Interviewer: The target is a bacterial four helix bundle protein: MPRYEELGVWQLANKLVMEVCRIVNQYPREATCNDLAIQMKGSAMGVAMNIAEGHSQQTLDEYRHFLEAAMNSLRDIILFLRISHQNQLINEASYNFLLKEYERVKCLVLSIVKWIENETNNSAIAA

The starting antibody Fv is: VH: EVQLVQSGAEVKKPGESLKISCKGSGYFSDKDGLGWVRQMPGKGLEWMGIIIQFSSLIRYSPSFQGQVTISADKSITTAYLQWSSLKASDTAMYYCARGVSGGVGYFYHWGQGTLVTVSS VL: DIVMTQTPLSSPVTLGQPASISCRSSQSVVNSSGKTKLYWLQQRPGQPPRLLIYEVSNRYSGVPDRFSGSGAGTDFTLKISRVEAEDVGVYYCMQSYQYPWTFGGGTKVEIK

Co-folded model of the target and the binder:
């Protein structure tokens, strides 16, 4: 079992890919709604893929790099969820669930980034 | 203060399984790493791997990948090193070591070591 | 993997005289924040290792000032200005920049 599959934040992000796919498959087939659906799937996948790729890196510098890319994908999916809700493409329950879960992923990714910053920037901790 | 107490010496036969432990006491954070180091008789130190529960990070040296399993309790105060099938070449002293968050403490605390002897 | 090469393998010294230990990494161990992830450990006979120097030149808490570290790039040195009986043991450099973390082969310091 690949090591990133043991990572709780990846597991959450991966499950959310499936939820996003299920939701956006219900969007109208109009070009604007279809483009939004494609972008949402791409952003959701980007979150999970960047977390996994970063976790596999040999250095904390590289890990942080991929987590920053995951943060960009998180910004995008959260924005797309708000756009979808404002345009009545998803119901209130689905919107609140996905938003809450993605905010939780964001907090978890940020906490790892902060941990990496501490490990790479600080050198002078006596016991 | 942190102290690392390892499980006692083991005498085993080839083919047997083994799980040894390293228990931390005192101040302890899930951001701290718990690592394992092998020292074969009369030889130097070899890094085996590390577990950091906060980031769910487990890393193995390529020489030990697939040969041992590193794990920890949910409380993260106890880490484990496990073999499914011991070999005579596994005879060595095994140290656990702890790094503290904030850099300087990589291998700041060392356990007393667990001597594993594997012979017919 | 980053290979850490130590010289000499053995350093017999007279009490009160200096000792100098070299460590060379096969590649840079400097992270993006400019920190050089190079450490020195001491292992006295029959004891677990202990940290002496972190990030090239910083003495860890409780380490006597007769121990000093220096270096840049890939070339690092541990010096003991006046060797005491308690300094007998094996000294290791290690890097924690890149997984797997790696140790040097060790340098035995002993009294003539």
């Amino acid at each position: 079992m690949p090591r990133y599959e043991e990572l709780g934040v990846w597991q959450l992000a991966n499950k959310l890919v499936m939820e996003v796919c299920r939701i956006v498959n219900q969007y109208p087939r109009e070009a604007t709604c279809n483009d939004l659906a494609i972008q949402m799937k791409g952003s959701a996948m980007g979150v999970a893929m960047n977390i996994a790729e970063g976790h596999s890196q040999q250095t904390l510098d590289e890990y942080r790099h991929f987590l920053e890319a995951a943060m960009n994908s998180l910004r995008d999916i959260i924005l797309f969820l708000r756009i979808s809700h404002q345009n009545q493409l998803i119901n209130e329950a689905s919107y609140n669930f996905l938003l809450k879960e993605y905010e939780r992923v964001k907090c978890l990714v940020l906490s790892i980034v902060k941990w990496i910053e501490n490990e790479t920037n600080n050198s002078a901790i006596a016991a | 203060e942190v102290q690392l107490v390892q499980s006692g010496a083991e005498v085993k036969k080839p083919g047997e399984s083994l799980k040894i432990s390293c228990k931390g006491s005192g101040y302890f954070s899930d951001k701290d790493g718990l690592g394992w180091v092998r020292q074969m008789p009369g030889k130097g130190l070899e890094w085996m791997g590390i577990i950091i529960q906060f980031s769910s990070l487990i890393r193995y040296s390529p020489s030990f990948q697939g040969q041992v399993t590193i794990s920890a309790d949910k409380s993260i105060t106890t880490a484990y090193l496990q073999w499914s099938s011991l070999k005579a070449s596994d005879t060595a002293m095994y140290y656990c070591a702890r790094g503290v968050s904030g850099g300087v403490g990589y291998f700041y605390h060392w356990g007393q070591g667990t001597l594993v002897t594997v012979s017919s | 993997d980053i290979v850490m090469t130590q010289t000499p393998l053995s350093s017999p010294v007279t009490l009160g005289q200096p000792a100098s230990i070299s460590c060379r990494s096969s590649q840079s161990v400097v992270n993006s924040s400019g920190k050089t992830k190079l450490y020195w450990l001491q292992q006295r006979p029959g004891q677990p290792p202990r940290l002496l120097i972190y990030e090239v030149s910083n003495r860890y808490s409780g380490v006597p000032d007769r121990f000093s570290g220096s270096g840049a790039g890939t070339d690092f040195t541990l010096k003991i200005s006046r060797v005491e009986a308690e300094d007998v043991g094996v000294y290791y450099c290690m890097q924690s920049y890149q997984y797997p973390w790696t140790f040097g082969g060790g340098t035995k310091v002993e009294i003539k």

Designer: Every structure here is a prediction, and every binding outcome is inferred from those structures, not measured.

Interviewer: Numbering sequentially along each chain, with H: for heavy, L: for light and no prefix for the target, what does H:G102S+L:S33R do?

Designer: Predicted binding is greatly reduced. In the starting design, the backbone of H:G102 in CDR-H3 hydrogen-bonds to target E119, while L:S33 in CDR-L1 lies against N121 and bonds to it. The mutant cannot be placed reliably on the target, so its contacts are unknown. Either larger side chain might crowd a close approach, but their effects cannot be separated.

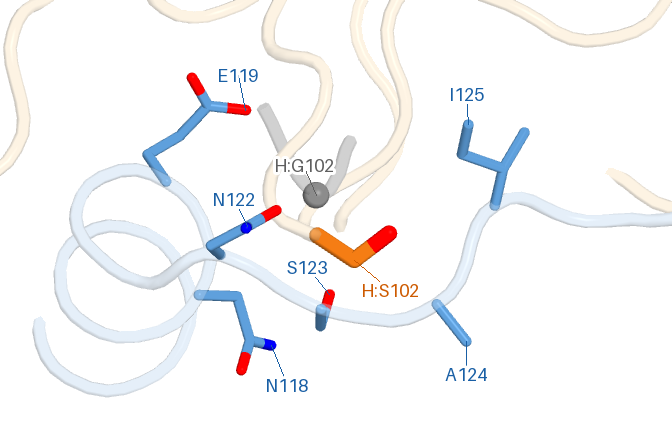
H:G102S near target E119 and A124, with the old side chain gray, the new one orange and target residues blue. The close-ups each come from a single predicted structure, whose polar contacts are dashed; the text counts only contacts that most of the models share.

Interviewer: What about H:Y106V, also in CDR-H3?

Designer: Predicted affinity is much higher, and this becomes the running best. The tyrosine hydrogen-bonds to E119, whereas the valine has no lasting contact with the target. However, the backbones of H:G103 and H:V104 now bond to E119, and L:S33 settles against T120. Removing the ring may let the loop present its backbone amides to the glutamate, which is a good acceptor for them.

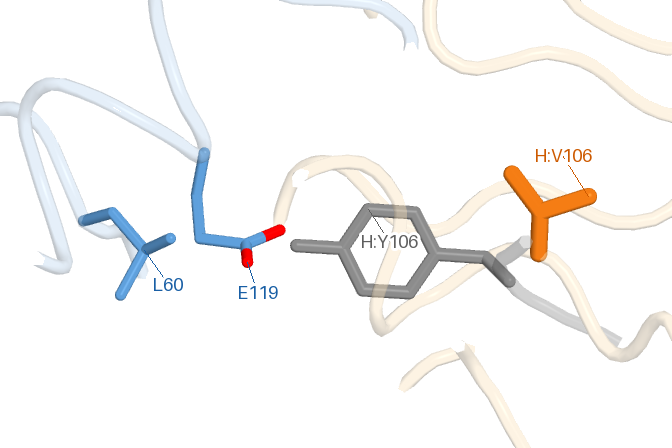
H:Y106V with target L60 and E119.

Interviewer: With that valine carried forward, how does H:K31S+L:Y97L fare?

Designer: It is a far poorer predicted binder. In the running best, H:K31 in CDR-H1 rests against W115, and L:Y97 in CDR-L3 touches T59 and hydrogen-bonds to D61. No dependable arrangement emerges for the mutant. Serine lacks lysine's long carbon chain and leucine lacks tyrosine's hydroxyl, so either mutation could contribute.

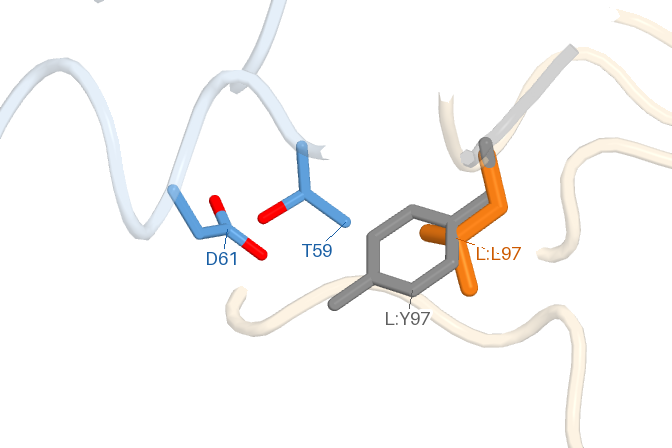
L:Y97L laid onto the earlier design's pose, beside target T59 and D61.

Interviewer: What happens with H:G102W+H:V104K?

Designer: The predicted effect is strongly negative. Both original residues bond to E119 through their backbones. H:G102 also pairs with the backbone of A124, and H:V104 leans on E119. The mutant's position is too uncertain to assign contacts. A lysine near a glutamate might look attractive, but this pair probably disturbs a loop shape that supports the backbone bonds.

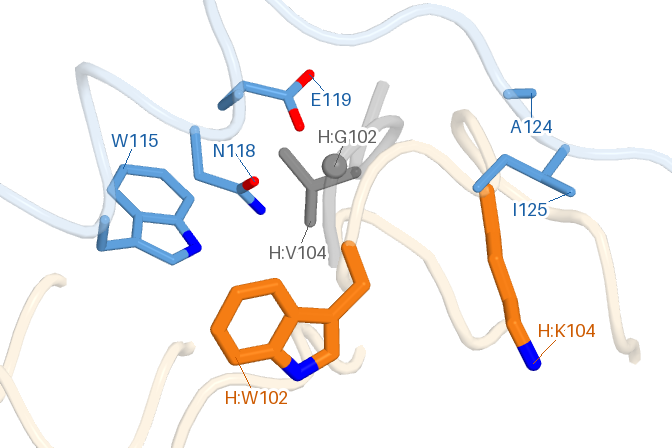
H:G102W+H:V104K among target W115, E119, A124 and I125.

Interviewer: And H:F54Y+H:Y108S?

Designer: Predicted affinity is lower. H:F54 in CDR-H2 sits against S111, I112 and W115 on a target helix. Tyrosine keeps the W115 contact and hydrogen-bonds to S111, but gives up I112. In CDR-H3, serine loses the contact that H:Y108 makes with I125. The bonds from H:G102 and H:G103 to E119 also disappear. The new polar contacts apparently fail to repay these losses, though neither mutation can be blamed individually.

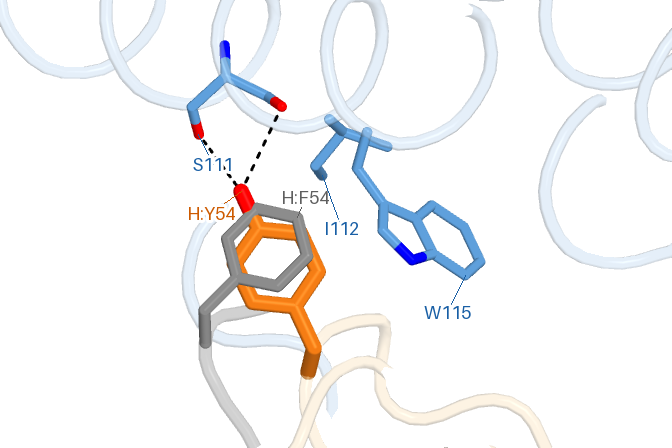
H:F54Y beside target S111, I112 and W115.

Interviewer: How does H:G103Y+H:V104Y compare with the running best?

Designer: It is predicted to be highly deleterious. Both positions keep their backbone bonds to E119. H:Y103 adds contacts along S123, A124 and I125, and H:Y104 reaches target L60 and W115. Meanwhile, L:E55 loses its bond to S123, and L:S33 shifts from T120 to N121. These contacts do not readily explain so large a drop.

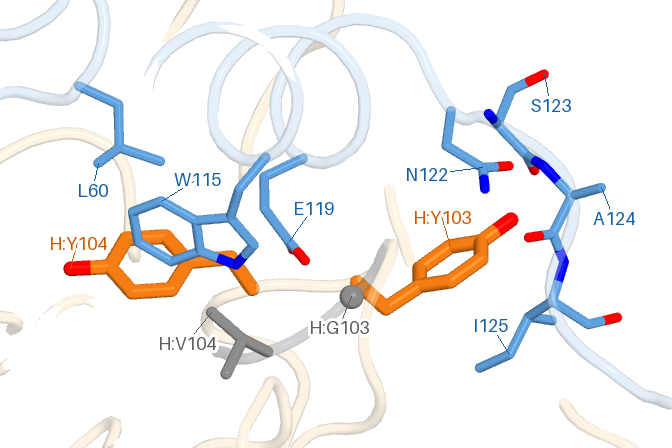
H:G103Y+H:V104Y with target L60, W115, E119 and N122 through I125.

Interviewer: What does L:Y97L do alone?

Designer: Predicted binding is sharply reduced, with no trustworthy placement on the target. This mutation is therefore damaging even without H:K31S. Tyrosine can lay its ring against T59 while offering a hydroxyl to D61. Leucine has nothing to donate to that carboxylate, which may be why it suits the site poorly.

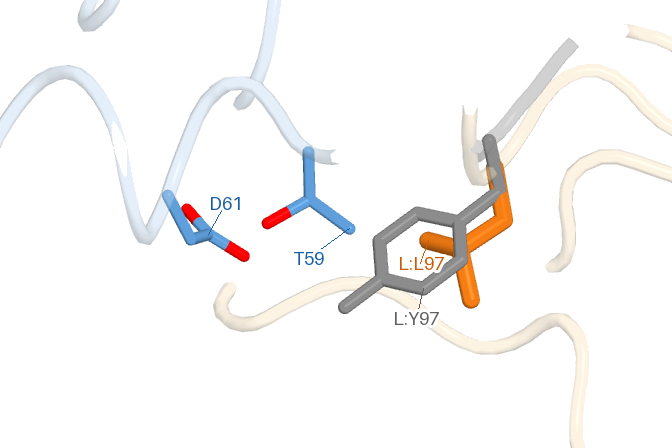
L:Y97L with target T59 and D61.

Interviewer: What is predicted for H:S55I+H:Y108E?

Designer: This is a better predicted binder and takes over as the running best. In CDR-H2, H:S55 only grazes target L7. Isoleucine nestles against Y63, I112 and W115, and its backbone bonds to target H55. H:E108 loses the tyrosine's contact with I125. At E119, a bond from H:S101 appears while those from H:G103 and H:V104 go. Covering a hydrophobic patch is a plausible source of the gain, but the two mutations are not separated.

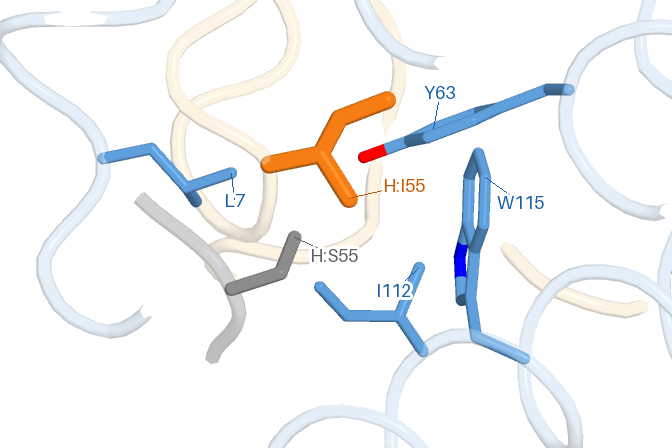
H:S55I among target L7, Y63, I112 and W115.

Interviewer: Building on that, what about H:K31M+L:S33N?

Designer: Predicted affinity is far lower. Methionine stays against W115 and adds a backbone bond to it. Asparagine still touches N121 but hydrogen-bonds to T120 instead. The losses appear in CDR-H2, where H:F54 leaves I112 and H:I55 loses both target Y63 and its bond to H55. That suggests a disturbed fit around W115, although this pair alone cannot show which mutation causes it.

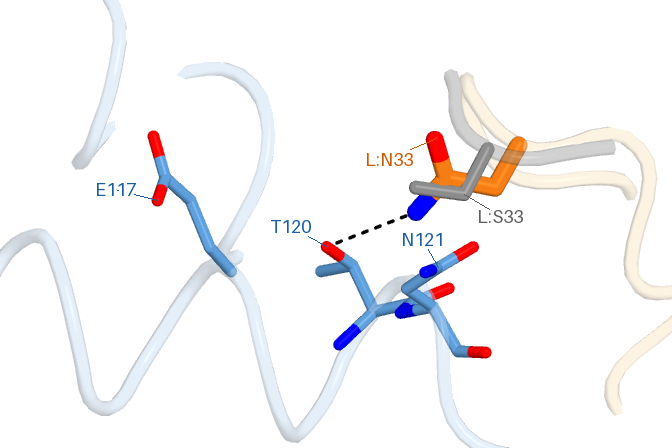
L:S33N near target E117, T120 and N121.

Interviewer: How does L:Q98L in CDR-L3 turn out?

Designer: Its predicted effect is very negative. Glutamine lies along Q58 and T59 in a target loop, while leucine makes no persistent contact. Neighbouring L:Y97 also loses its bond to D61. A branched, nonpolar side chain may sit badly on this polar stretch and unsettle its neighbour.

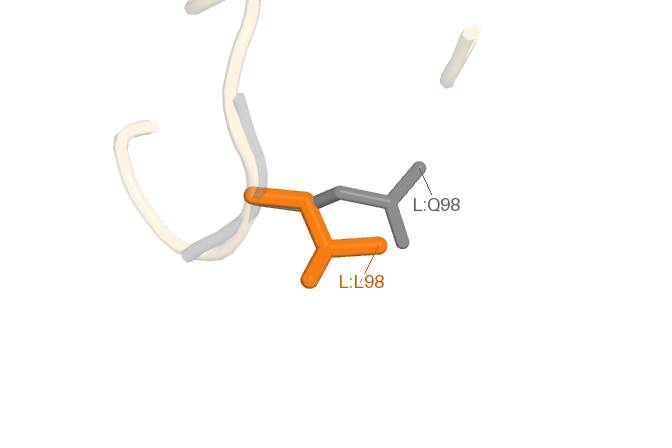
L:Q98L with the old binder laid onto the new pose and no target residue near enough to draw.

Interviewer: And L:Q98A?

Designer: Predicted binding is essentially unchanged, so the running best keeps glutamine. Alanine only brushes Q58 and T59, yet nothing is lost elsewhere. The glutamine contacts therefore seem dispensable, and leucine's penalty probably comes from what it disrupts.

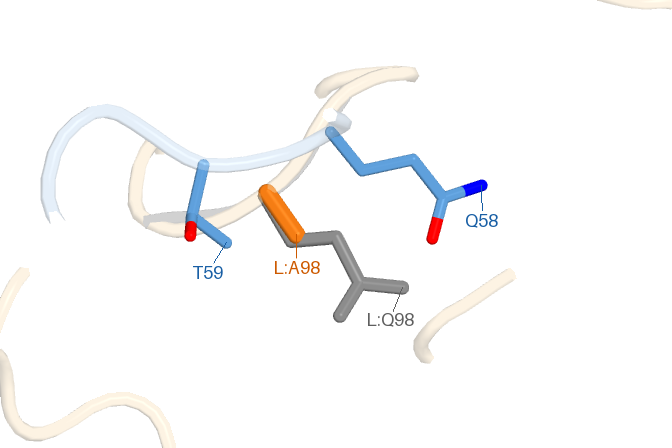
L:Q98A beside target Q58 and T59.

Interviewer: What does L:S33N do by itself?

Designer: It is predicted to be about neutral and is not carried forward. Like serine, asparagine touches N121 and bonds to it, and its extra bonds to T120 bring no evident benefit. This points to H:K31M, alone or in combination, as the problem in the earlier pair.

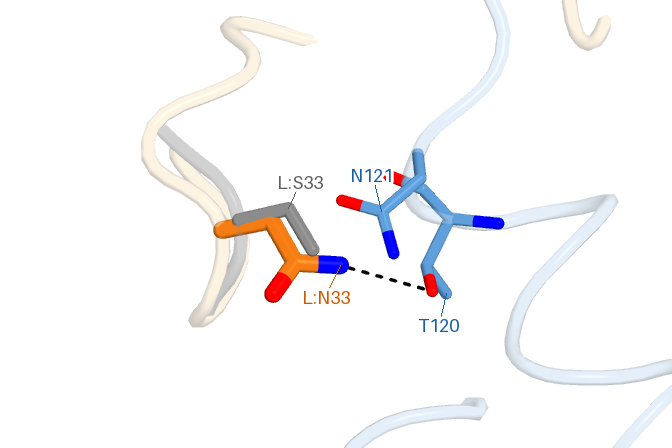
L:S33N with target T120 and N121.

Interviewer: What about H:V106T+L:Q98K?

Designer: Predicted binding is improved, making this the running best. Threonine reaches I125, where valine has no stable contact, and lysine preserves the contacts with Q58 and T59. H:G103 and H:V104 regain their backbone bonds to E119, although H:I55 slips away from Y63. A better seated CDR-H3 could explain the gain, but the credit belongs to the pair.

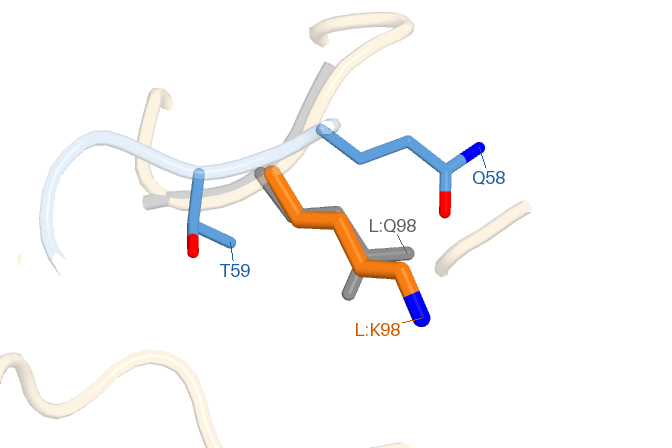
L:Q98K beside target Q58 and T59.

Interviewer: From there, what does H:K31I do?

Designer: It gives a much poorer predicted binder. Lysine and isoleucine both rest on W115 and bond to it through the backbone, so the local contacts do not explain the difference. Elsewhere, H:G102 and H:G103 lose their bonds to E119, and H:R59 comes close to the similarly charged target R3. Lysine may help maintain the overall fit in a way that simply touching W115 does not.

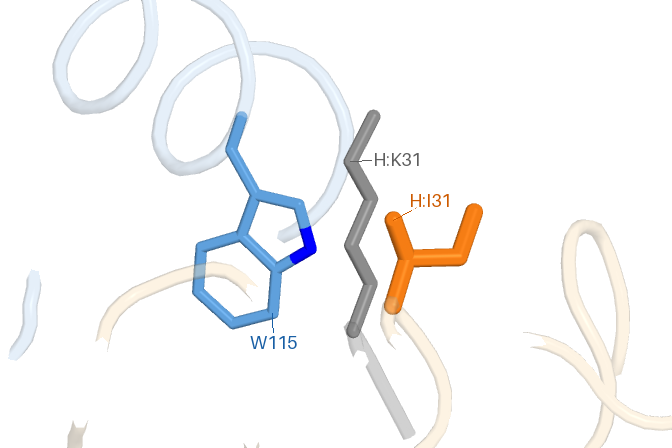
H:K31I next to target W115.

Interviewer: Which design is best overall?

Designer: The one carrying H:S55I+H:Y106T+H:Y108E+L:Q98K relative to the start. Its predicted affinity is much higher, and its interface is modelled with confidence. Its sequence is: VH: EVQLVQSGAEVKKPGESLKISCKGSGYFSDKDGLGWVRQMPGKGLEWMGIIIQFISLIRYSPSFQGQVTISADKSITTAYLQWSSLKASDTAMYYCARGVSGGVGTFEHWGQGTLVTVSS VL: DIVMTQTPLSSPVTLGQPASISCRSSQSVVNSSGKTKLYWLQQRPGQPPRLLIYEVSNRYSGVPDRFSGSGAGTDFTLKISRVEAEDVGVYYCMQSYKYPWTFGGGTKVEIK

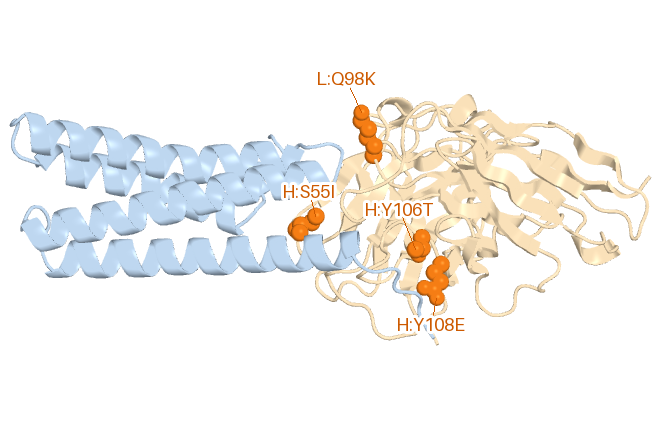
The final complex, with the target pale blue, the binder pale orange and side chains that differ from the start as orange spheres.

Interviewer: What does this target want from a binder?

Designer: The predictions favor hydrophobic cover around W115 and I112, supplied by H:I52, H:F54 and H:I55, with lysine kept at H:31. Nearby, H:S56 and H:R59 hydrogen-bond to target H55. They also favor a compact CDR-H3, with H:G102, H:G103 and H:V104 offering their backbones to E119, and valine or threonine at H:106 in place of tyrosine.

On the light chain, they favor L:Y97 spanning T59 and D61, supported by L:S32 at D61 and the backbone of L:Y99 at Q58. A small polar residue suits L:33, while L:98 accommodates glutamine, alanine or lysine. They argue against leucine at L:97 or L:98, replacing H:K31, and loading H:102 through H:104 with bulky side chains, even when those add contacts.